# Nanobody mutations at the interface with YwnH

An exposed glutamate marks the site, sitting on a strand near a helix that carries both hydrophobic and amide side chains. The target is YwnH, a bacterial phosphinothricin acetyltransferase, and the binder is a nanobody. All structures and binding outcomes here are predictions, with no affinity measurements behind them.

Target sequence: MSSVVSIRHANRDELAAIVDIYNQSIPKRMATADVEPVSVSSRQAWFDSHHERRPLWVAVKENRVLGWCSLRDFYGRPAYDITAEVAVYIDRDWHGFGVAQYLLRHAINKAPSLGIQTLVAFVFAHNLPSIGLFQKNQFQVWGELPQLARLDKRYVDLTILGLPLNEHRANI

Starting nanobody: DVQLVESGGGLVQPGGSLRLSCAASESISKFKLMAWYRQGPGEQRELVAVIFSSGSTAYADSVKGRFTISRDNAKNMVYLLMSNLRPEDTAVYYCNRDVNSPWGQGTQVTVSS

Predicted structure:
């Protein structure tokens, strides 16, 4: 059988798998600000908000979704349209196999052709696996926002990680 | 590029303690994050502890409660105090900053009787 992991745009019929992978991260209180599982129906609008310049990719092996990567608007105002937020989620059975690295490298390589000059990631400060992934890929810590979220009875800090995609950043 | 030099490793018995040091060639006060990584035999390098410029810290689950990261901006030093060491902590330990810098040689920690 094929041993190849490939990356492509997500199909709508994969939304259930995408939501399942996302929900796997909730109990650990590490990756997401959601504290209860989300439904597939509640994520239809989120899925539809993706498009050619703000893609949703899946990593696939033998028709199984192993993980996904989303690029979304940063802040949503026109001046920020050169900046995208990146998020990566991997099925728990595939942690440690380099799938997150593969997805993130794909996003970094594609983003310039999509009009994106900067990637940002929002990561809880205690989420060392995510911080490590982004640092390995040249993201820098641009900010620490103290006690921005409450998970159960615990206040948590949010880290902003950023990656400029252009070698040259002069004024136009 | 900043040069990072790790030291303080050695052979220690289970339950023992070690303090690792990381000397930087530039002021570390401008770095928003300093970190310790480790790489065991045949394993990939993993992030085990971070310290932000704010002084906030975070740890991998495998070392939480046993390791303490700290920094001394005046001396351009980052430290990792390791206590209650276990054989699975055996690794080469490396420090790095908020952007990938060239890795140093690391410092070997071996935990065995």
């Amino acid at each position: 059988m094929s041993s190849v992991v490939s990356i492509r745009h997500a199909n709508r019929d994969e939304l259930a798998a995408i939501v399942d992978i996302y929900n796997q991260s909730i109990p650990k209180r590490m990756a997401t600000a959601d504290v209860e599982p989300v439904s597939v129906s509640s994520r239809q609008a989120w899925f539809d908000s993706h498009h050619e310049r703000r893609p949703l990719w899946v990593a696939v092996k033998e028709n199984r979704v192993l993980g996904w990567c989303s690029l979304r608007d940063f802040y949503g105002r026109p001046a920020y349209d050169i900046t995208a937020e990146v998020a990566v989620y991997i099925d728990r059975d595939w942690h440690g196999f380099g799938v997150a690295q593969y997805l993130l490298r794909h996003a970094i390589n594609k983003a310039p052709s999509l009009g994106i000059q900067t990637l940002v990631a929002f990561v809880f400060a205690h989420n060392l696996p995510s911080i490590g992934l982004f640092q390995k890929n040249q993201f820098q810590v641009w900010g620490e926002l103290p006690q921005l979220a409450r998970l159960d009875k615990r206040y948590v800090d949010l880290t902003i990680l950023g990656l400029p995609l252009n070698e040259h950043r002069a004024n136009i | 590029d900043v040069q990072l030099v790790e030291s303080g490793g050695g052979l220690v018995q289970p339950g023992g303690s070690l303090r690792l040091s990381c000397a930087a060639s530039e002021s570390i006060s401008k770095f928003k994050l300093m970190a310790w990584y480790r790489q065991g035999p045949g394993e990939q390098r993993e992030l085990v502890a971070v310290i932000f410029s704010s002084g906030s810290t975070a740890y991998a689950d495998s070392v939480k409660g046993r390791f303490t990261i700290s920094r001394d901006n005046a001396k351009n030093m980052v430290y990792l105090l390791m206590s209650n060491l276990r054989p699975e902590d055996t690794a080469v330990y490396y420090c790095n900053r908020d952007v990938n810098s060239p890795w140093g040689q690391g410092t070997q920690v071996t935990v065995s009787s």

Numbering is sequential along each chain and follows no antibody scheme. At the start, binder Ser54 and Ser56 hydrogen-bond to the glutamate, target Glu144, while binder Phe52 rests against it. CDR1 lies on the target strand at Val141, and the framework and CDR3 meet the helix and the loop after it. Each trial mutates the running best, initially the starting nanobody, and is compared with it.

## CDR2 and CDR3 beside the target helix

Trial 1 puts tyrosine in place of Ser56 and phenylalanine in place of Ala58 in CDR2, with threonine in place of Asp98 and isoleucine in place of Val99 in CDR3. Predicted affinity decreases. Ser56 had bonded to target Glu144, whereas the others made only marginal contact. The variant has no reliable pose, and no single mutation can be blamed.

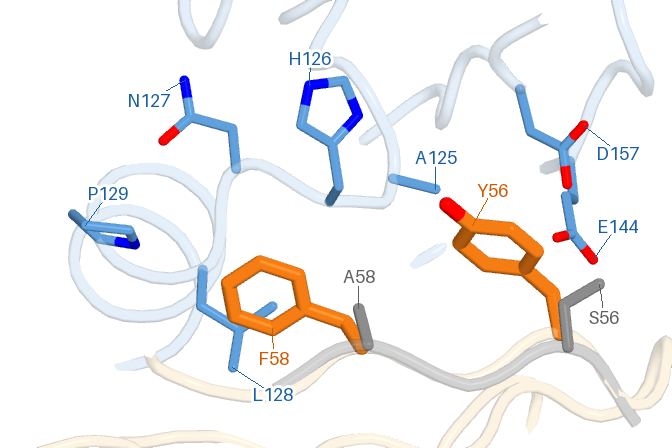
Phe58 and Tyr56, laid onto the earlier pose near target Ala125, Leu128 and Glu144, with old side chains gray, new ones orange and target residues blue. In every panel, a dashed line is a polar contact in that particular model; only those that persist from model to model count as bonds in the text.

In trial 2, alanine in place of Tyr59 in CDR2 is predicted to be tolerated. Both side chains only graze target Leu128, so the ring appears to add little. The running best is unchanged.

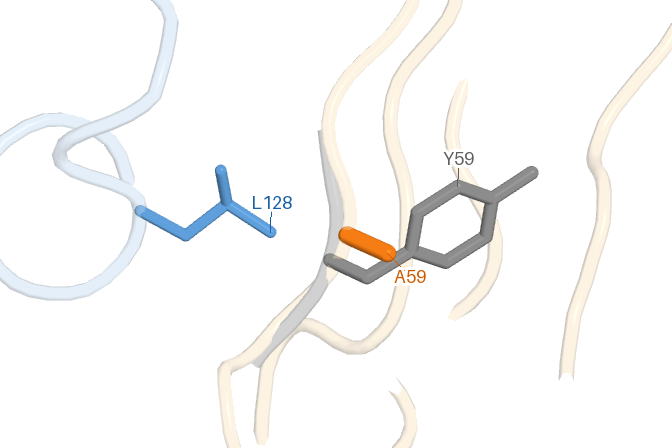
Alanine in place of Tyr59, beside target Leu128.

Trial 3, serine in place of Ala58, leaves predicted affinity about level. Alanine had brushed target Ala125, His126 and Leu128, and serine hydrogen-bonds to the Ala125 backbone. The bond may merely repay the cost of taking a hydroxyl out of water. Ala58 stays.

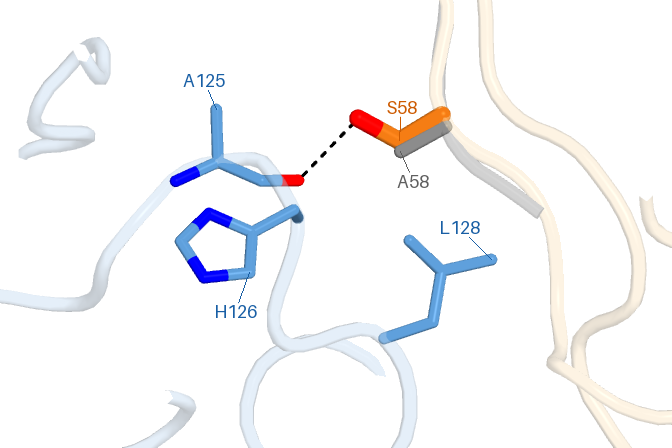
Serine in place of Ala58, with target Ala125, His126 and Leu128.

Trial 4 combines tyrosine in place of Arg97 with alanine in place of Val99, both in CDR3, and gives a better predicted binder. Tyr97 has no steady target contact, where arginine had grazed Gln135. Ala99 packs against this helix glutamine, which valine had only skimmed, and binder Lys32 gains contact with target Gly143. A smaller residue may let CDR3 settle closer, but the credit cannot be divided. Both mutations enter the running best.

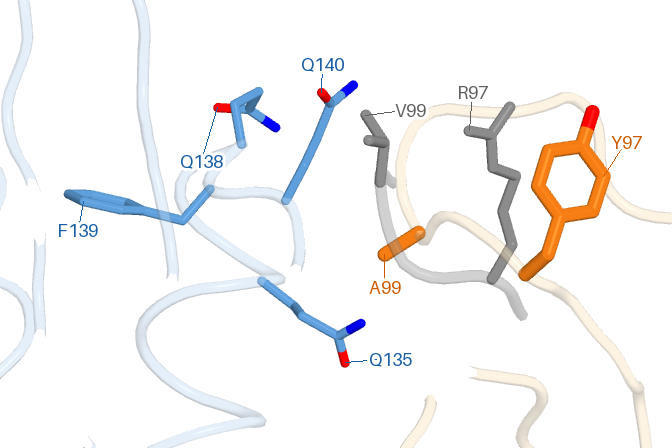
Alanine in place of Val99 and tyrosine in place of Arg97, with target Gln135, Gln138, Phe139 and Gln140.

## Contacts with the target strand and loops

With tyrosine in place of Lys32 in CDR1 and tryptophan in place of Tyr59, trial 5 sharply decreases predicted affinity. Lys32 had lain along target Val141, Trp142 and Gly143, and Tyr59 had hardly reached Leu128. No dependable pose remains. A rigid ring may fit the strand less well than flexible lysine, although the tryptophan could also be responsible.

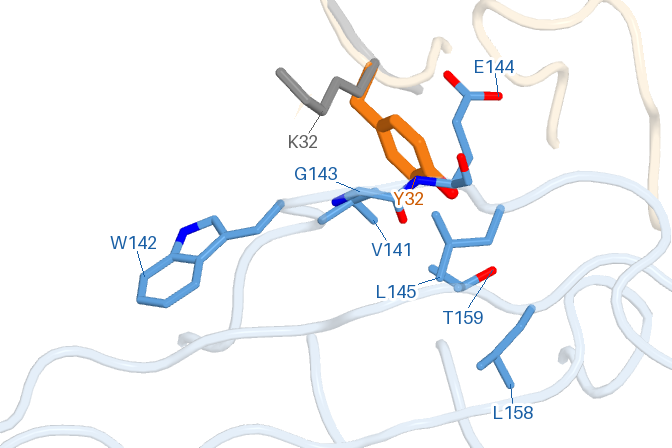
Tyrosine in place of Lys32, laid onto the earlier pose beside target Val141, Trp142 and Gly143.

Asparagine in place of Asp98, in trial 6, is predicted to be neutral. The aspartate's hydrogen bond to target Gln140 gives way to light contact with Gln135, Phe139 and Gln140, and binder Asn100 loses a bond to target Gln138. The negative charge thus seems dispensable, but the mutation is not adopted.

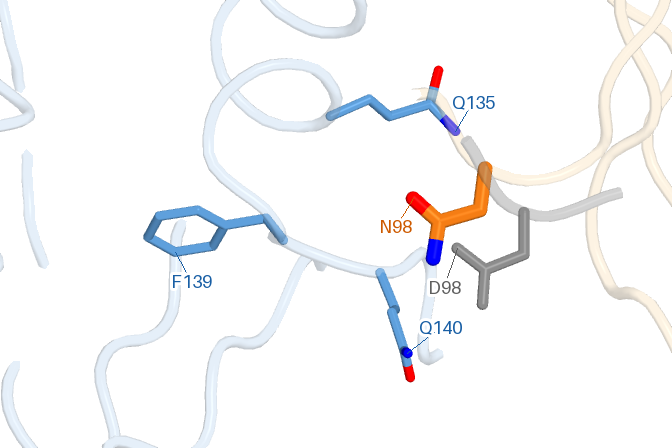
Asparagine in place of Asp98, with target Gln135, Phe139 and Gln140.

Trial 7 introduces proline in place of Phe52 in CDR2, and the variant is a much poorer predicted binder. The ring had rested on target Ala125 and Glu144, and without it the complex cannot be modelled confidently. Proline offers less packing surface and may also distort the loop.

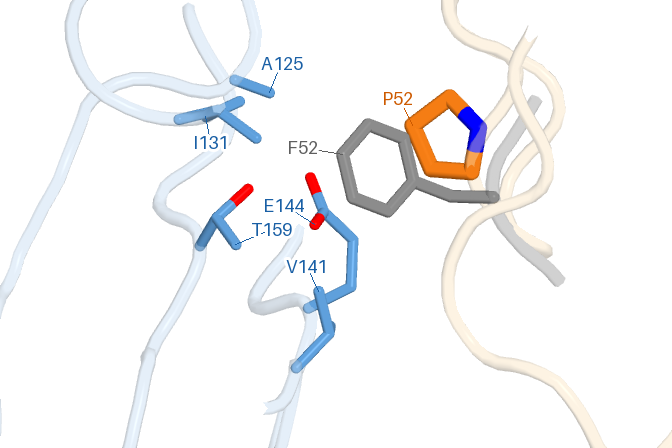
Proline in place of Phe52, with target Ala125, Val141 and Glu144.

Predicted affinity decreases in trial 8, with leucine in place of Asn100 in CDR3. Asparagine had packed against target Gln138 and hydrogen-bonded to both its side chain and its backbone. Leucine is similar in size and keeps only the packing, which suggests that this loop rewards a polar partner.

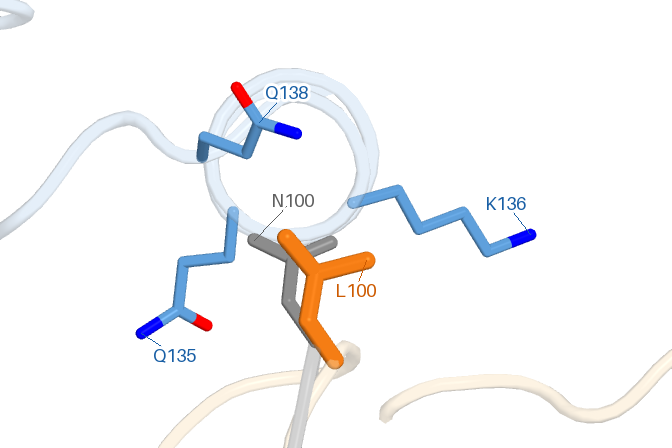
Leucine in place of Asn100, with the old binder laid onto the new pose near target Gln135, Lys136 and Gln138.

In trial 9, leucine in place of Ala58 is predicted to be severely damaging. Alanine sits against target His126 in the running best, and the variant finds no credible pose. Since serine was tolerated, the likely problem is lack of room beside this loop.

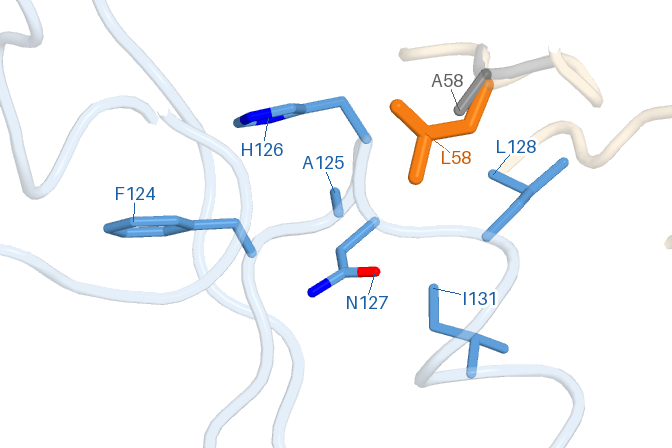
Leucine in place of Ala58, laid onto the earlier pose near target Ala125, His126 and Leu128.

Trial 10 places tyrosine in place of Phe52, and predicted affinity increases. The ring keeps its packing on target Ala125 and Glu144, extends it to Thr159, and gains a hydrogen bond to the Ala125 backbone. The added hydroxyl plausibly secures a ring that already fits. Tyr52 joins the running best.

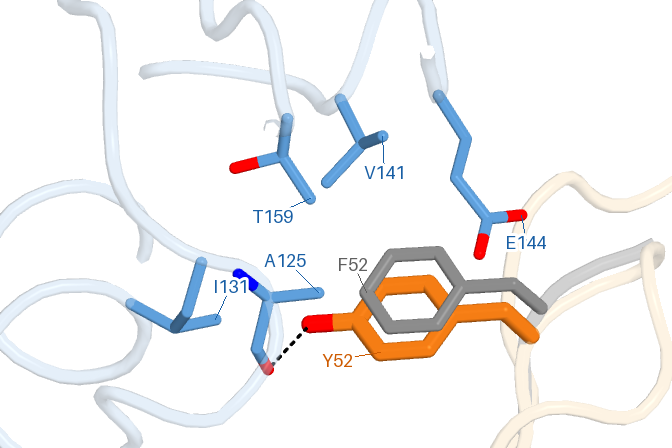
Tyrosine in place of Phe52, with target Ala125, Glu144 and Thr159.

## The helix face and the acidic patch

Valine in place of Tyr59, in trial 11, makes no appreciable difference to predicted affinity. Like tyrosine and alanine, it sits at the fringe of target Leu128, consistent with a peripheral position. Tyr59 is retained.

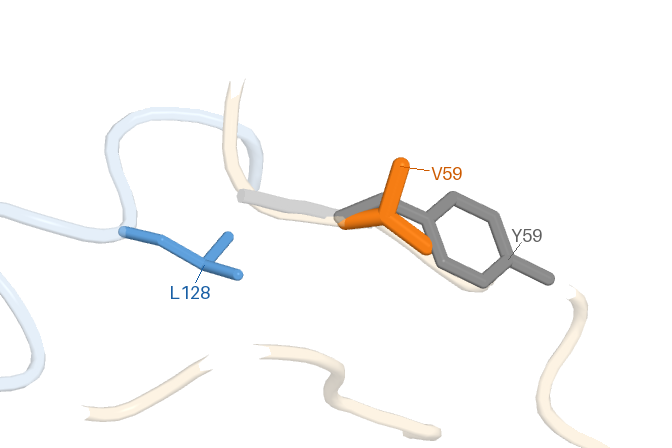
Valine in place of Tyr59, beside target Leu128.

In trial 12, glycine in place of Ala99 is predicted to be advantageous. Packing against target Gln135 dwindles to a light touch, so the contacts do not explain the gain. Glycine may allow CDR3 a more comfortable backbone conformation. It becomes part of the running best.

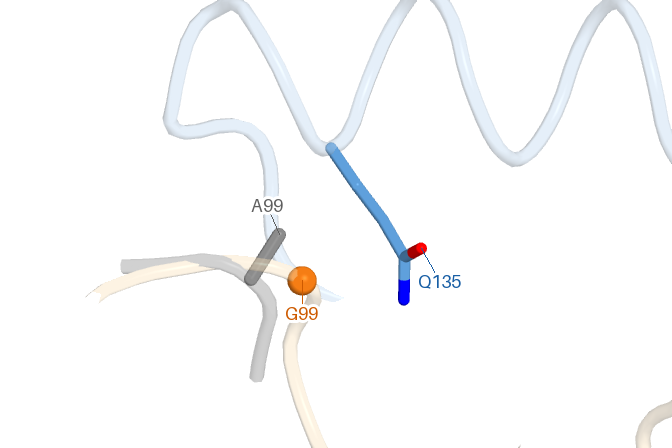
Glycine in place of Ala99, beside target Gln135.

Trial 13 pairs arginine in place of Ser56 with glutamate in place of Asp98, and predicted affinity decreases steeply. Ser56, by now hydrogen-bonded to target Asp157, gives way to an arginine that packs against it and forms a salt bridge. Glu98 makes a backbone hydrogen bond to target Gln135, which aspartate had only brushed, and binder Tyr52 gains a bond to target Thr159. However, binder Asn100 loses its bonds to the Gln135 backbone and to Gln138. That loss may outweigh the gains, though neither mutation is isolated.

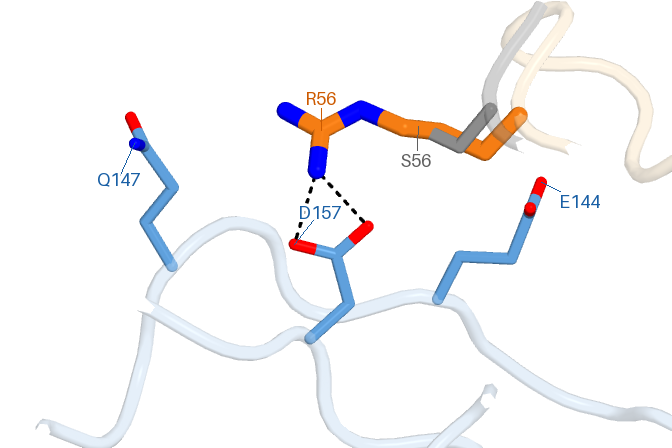
Arginine in place of Ser56, with target Glu144, Gln147 and Asp157.

Asparagine in place of Tyr52 and glycine in place of Asp98 make trial 14 a far poorer predicted binder. Tyr52 had bonded to the target's Ala125 backbone and packed on Ala125, Glu144 and Thr159, while Asp98 made only slight contact. The pose becomes uncertain. Loss of the ring is the likelier cause, but glycine could also loosen CDR3.

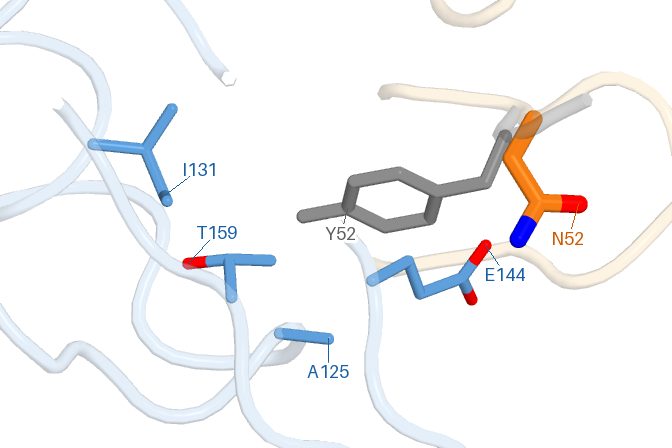
Asparagine in place of Tyr52, laid onto the earlier pose near target Ala125, Glu144 and Thr159.

## The three CDRs and their surroundings

Trial 15, valine in place of Leu33 in CDR1, decreases predicted affinity. Both residues pack on target Val141, but framework Gln44 loses its hydrogen bond to target Lys136, and framework Leu47 loses contact with target Gly132. The shorter side chain may shift how the nanobody sits on the helix.

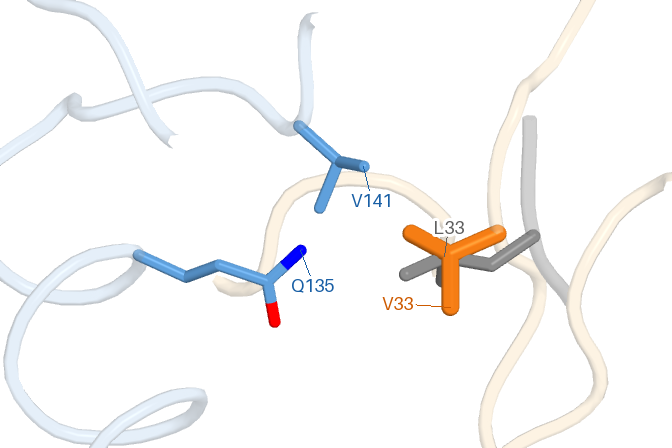
Valine in place of Leu33, with target Gln135 and Val141.

Threonine in place of Tyr97, in trial 16, is predicted to be highly damaging. Either residue scarcely meets target Gln135, and the changes appear elsewhere. Binder Asp98 gains packing on target Val141, but Tyr52 leaves target Thr159, Ser56 loses its bond to target Asp157, and Asn100 loses its bond to the target's Gln135 backbone. A large residue at position 97 may support the shape of the binding surface.

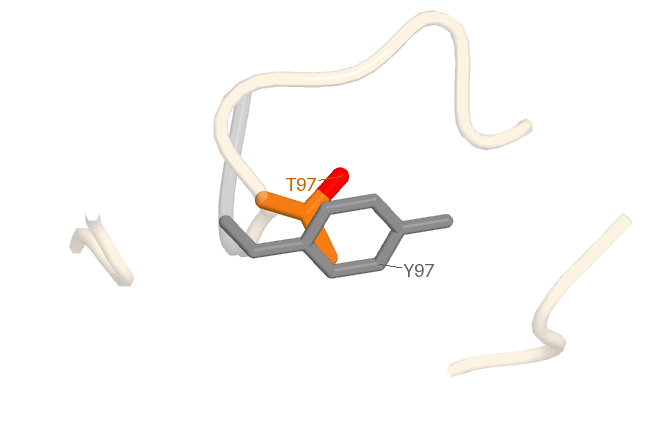
Threonine in place of Tyr97, with no target residue close enough to be drawn.

Trial 17 puts serine in place of Ala58, arginine in place of Tyr97, asparagine in place of Asp98 and valine in place of Gly99. The result is a much poorer predicted binder. Ala58 had packed on target His126, the other three had lightly touched Gln135, and no trustworthy pose survives. Ser58 and Asn98 were each tolerated earlier, so suspicion falls on the return of positions 97 and 99 to their starting residues.

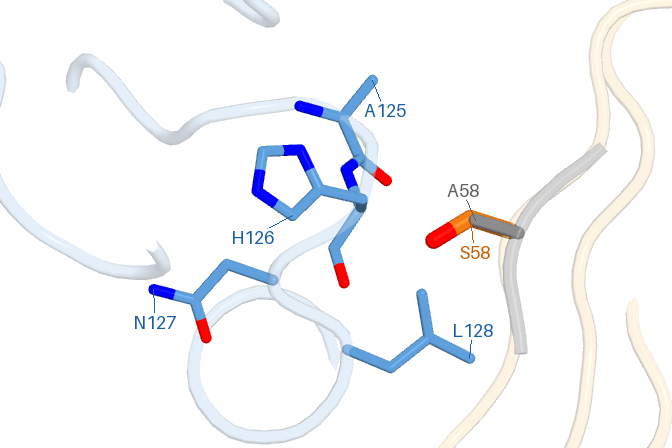
Serine in place of Ala58, laid onto the earlier pose near target Ala125, His126 and Leu128.

Trial 18 brings together isoleucine in place of Leu33, isoleucine in place of Val50 in CDR2, methionine in place of Ser56 and asparagine in place of Asp98. Predicted affinity increases. Ile33 and Ile50 preserve the packing on target Val141 and Leu128, respectively. Met56 trades the hydrogen bond to target Asp157 for packing on Ala125, and Asn98, like aspartate, makes only light contact. Fuller hydrophobic coverage may explain the gain, but no single mutation can be credited. All four are carried forward.

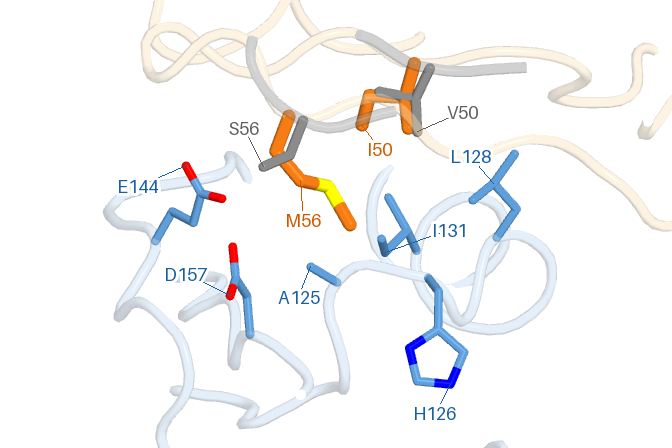
Methionine in place of Ser56 and isoleucine in place of Val50, with target Ala125, Leu128, Glu144 and Asp157.

## The complete interface

The design from trial 18 is the best overall, a far better predicted binder than the start, with a confidently modelled interface. Its mutations are Ile33, Ile50, Tyr52, Met56, Tyr97, Asn98 and Gly99.

Final nanobody: DVQLVESGGGLVQPGGSLRLSCAASESISKFKIMAWYRQGPGEQRELVAIIYSSGMTAYADSVKGRFTISRDNAKNMVYLLMSNLRPEDTAVYYCNYNGNSPWGQGTQVTVSS

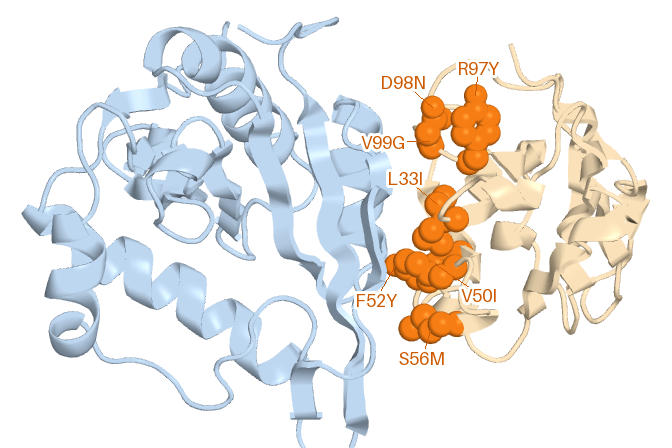
The final complex, with the target pale blue, the binder pale orange and side chains that differ from the start as orange spheres.

The predictions favor an aromatic ring at binder position 52, preferably tyrosine, which packs on target Ala125 and Glu144 and bonds to the Ala125 backbone. Aliphatic packing accompanies it in the final model, with Ile33 on target Val141, Leu47 and Ile50 on target Leu128, and Met56 on target Ala125. Binder Lys32 lies along the strand.

Around this packing, the predictions favor a polar amide at position 100, where asparagine bonds to target Gln138 and the Gln135 backbone. Binder Tyr37, Gln44 and Ser54 bond to target Gln135, Lys136 and Glu144, respectively, though none was varied. Position 58 suits a small side chain, position 97 tyrosine and position 99 glycine, while position 59 accepts alanine or valine.

The models disfavor bulk at 58, loss of the ring at 52, valine at 33, threonine at 97 and leucine at 100. They also suggest avoiding combinations that gain a salt bridge or hydrogen bond while disturbing Asn100.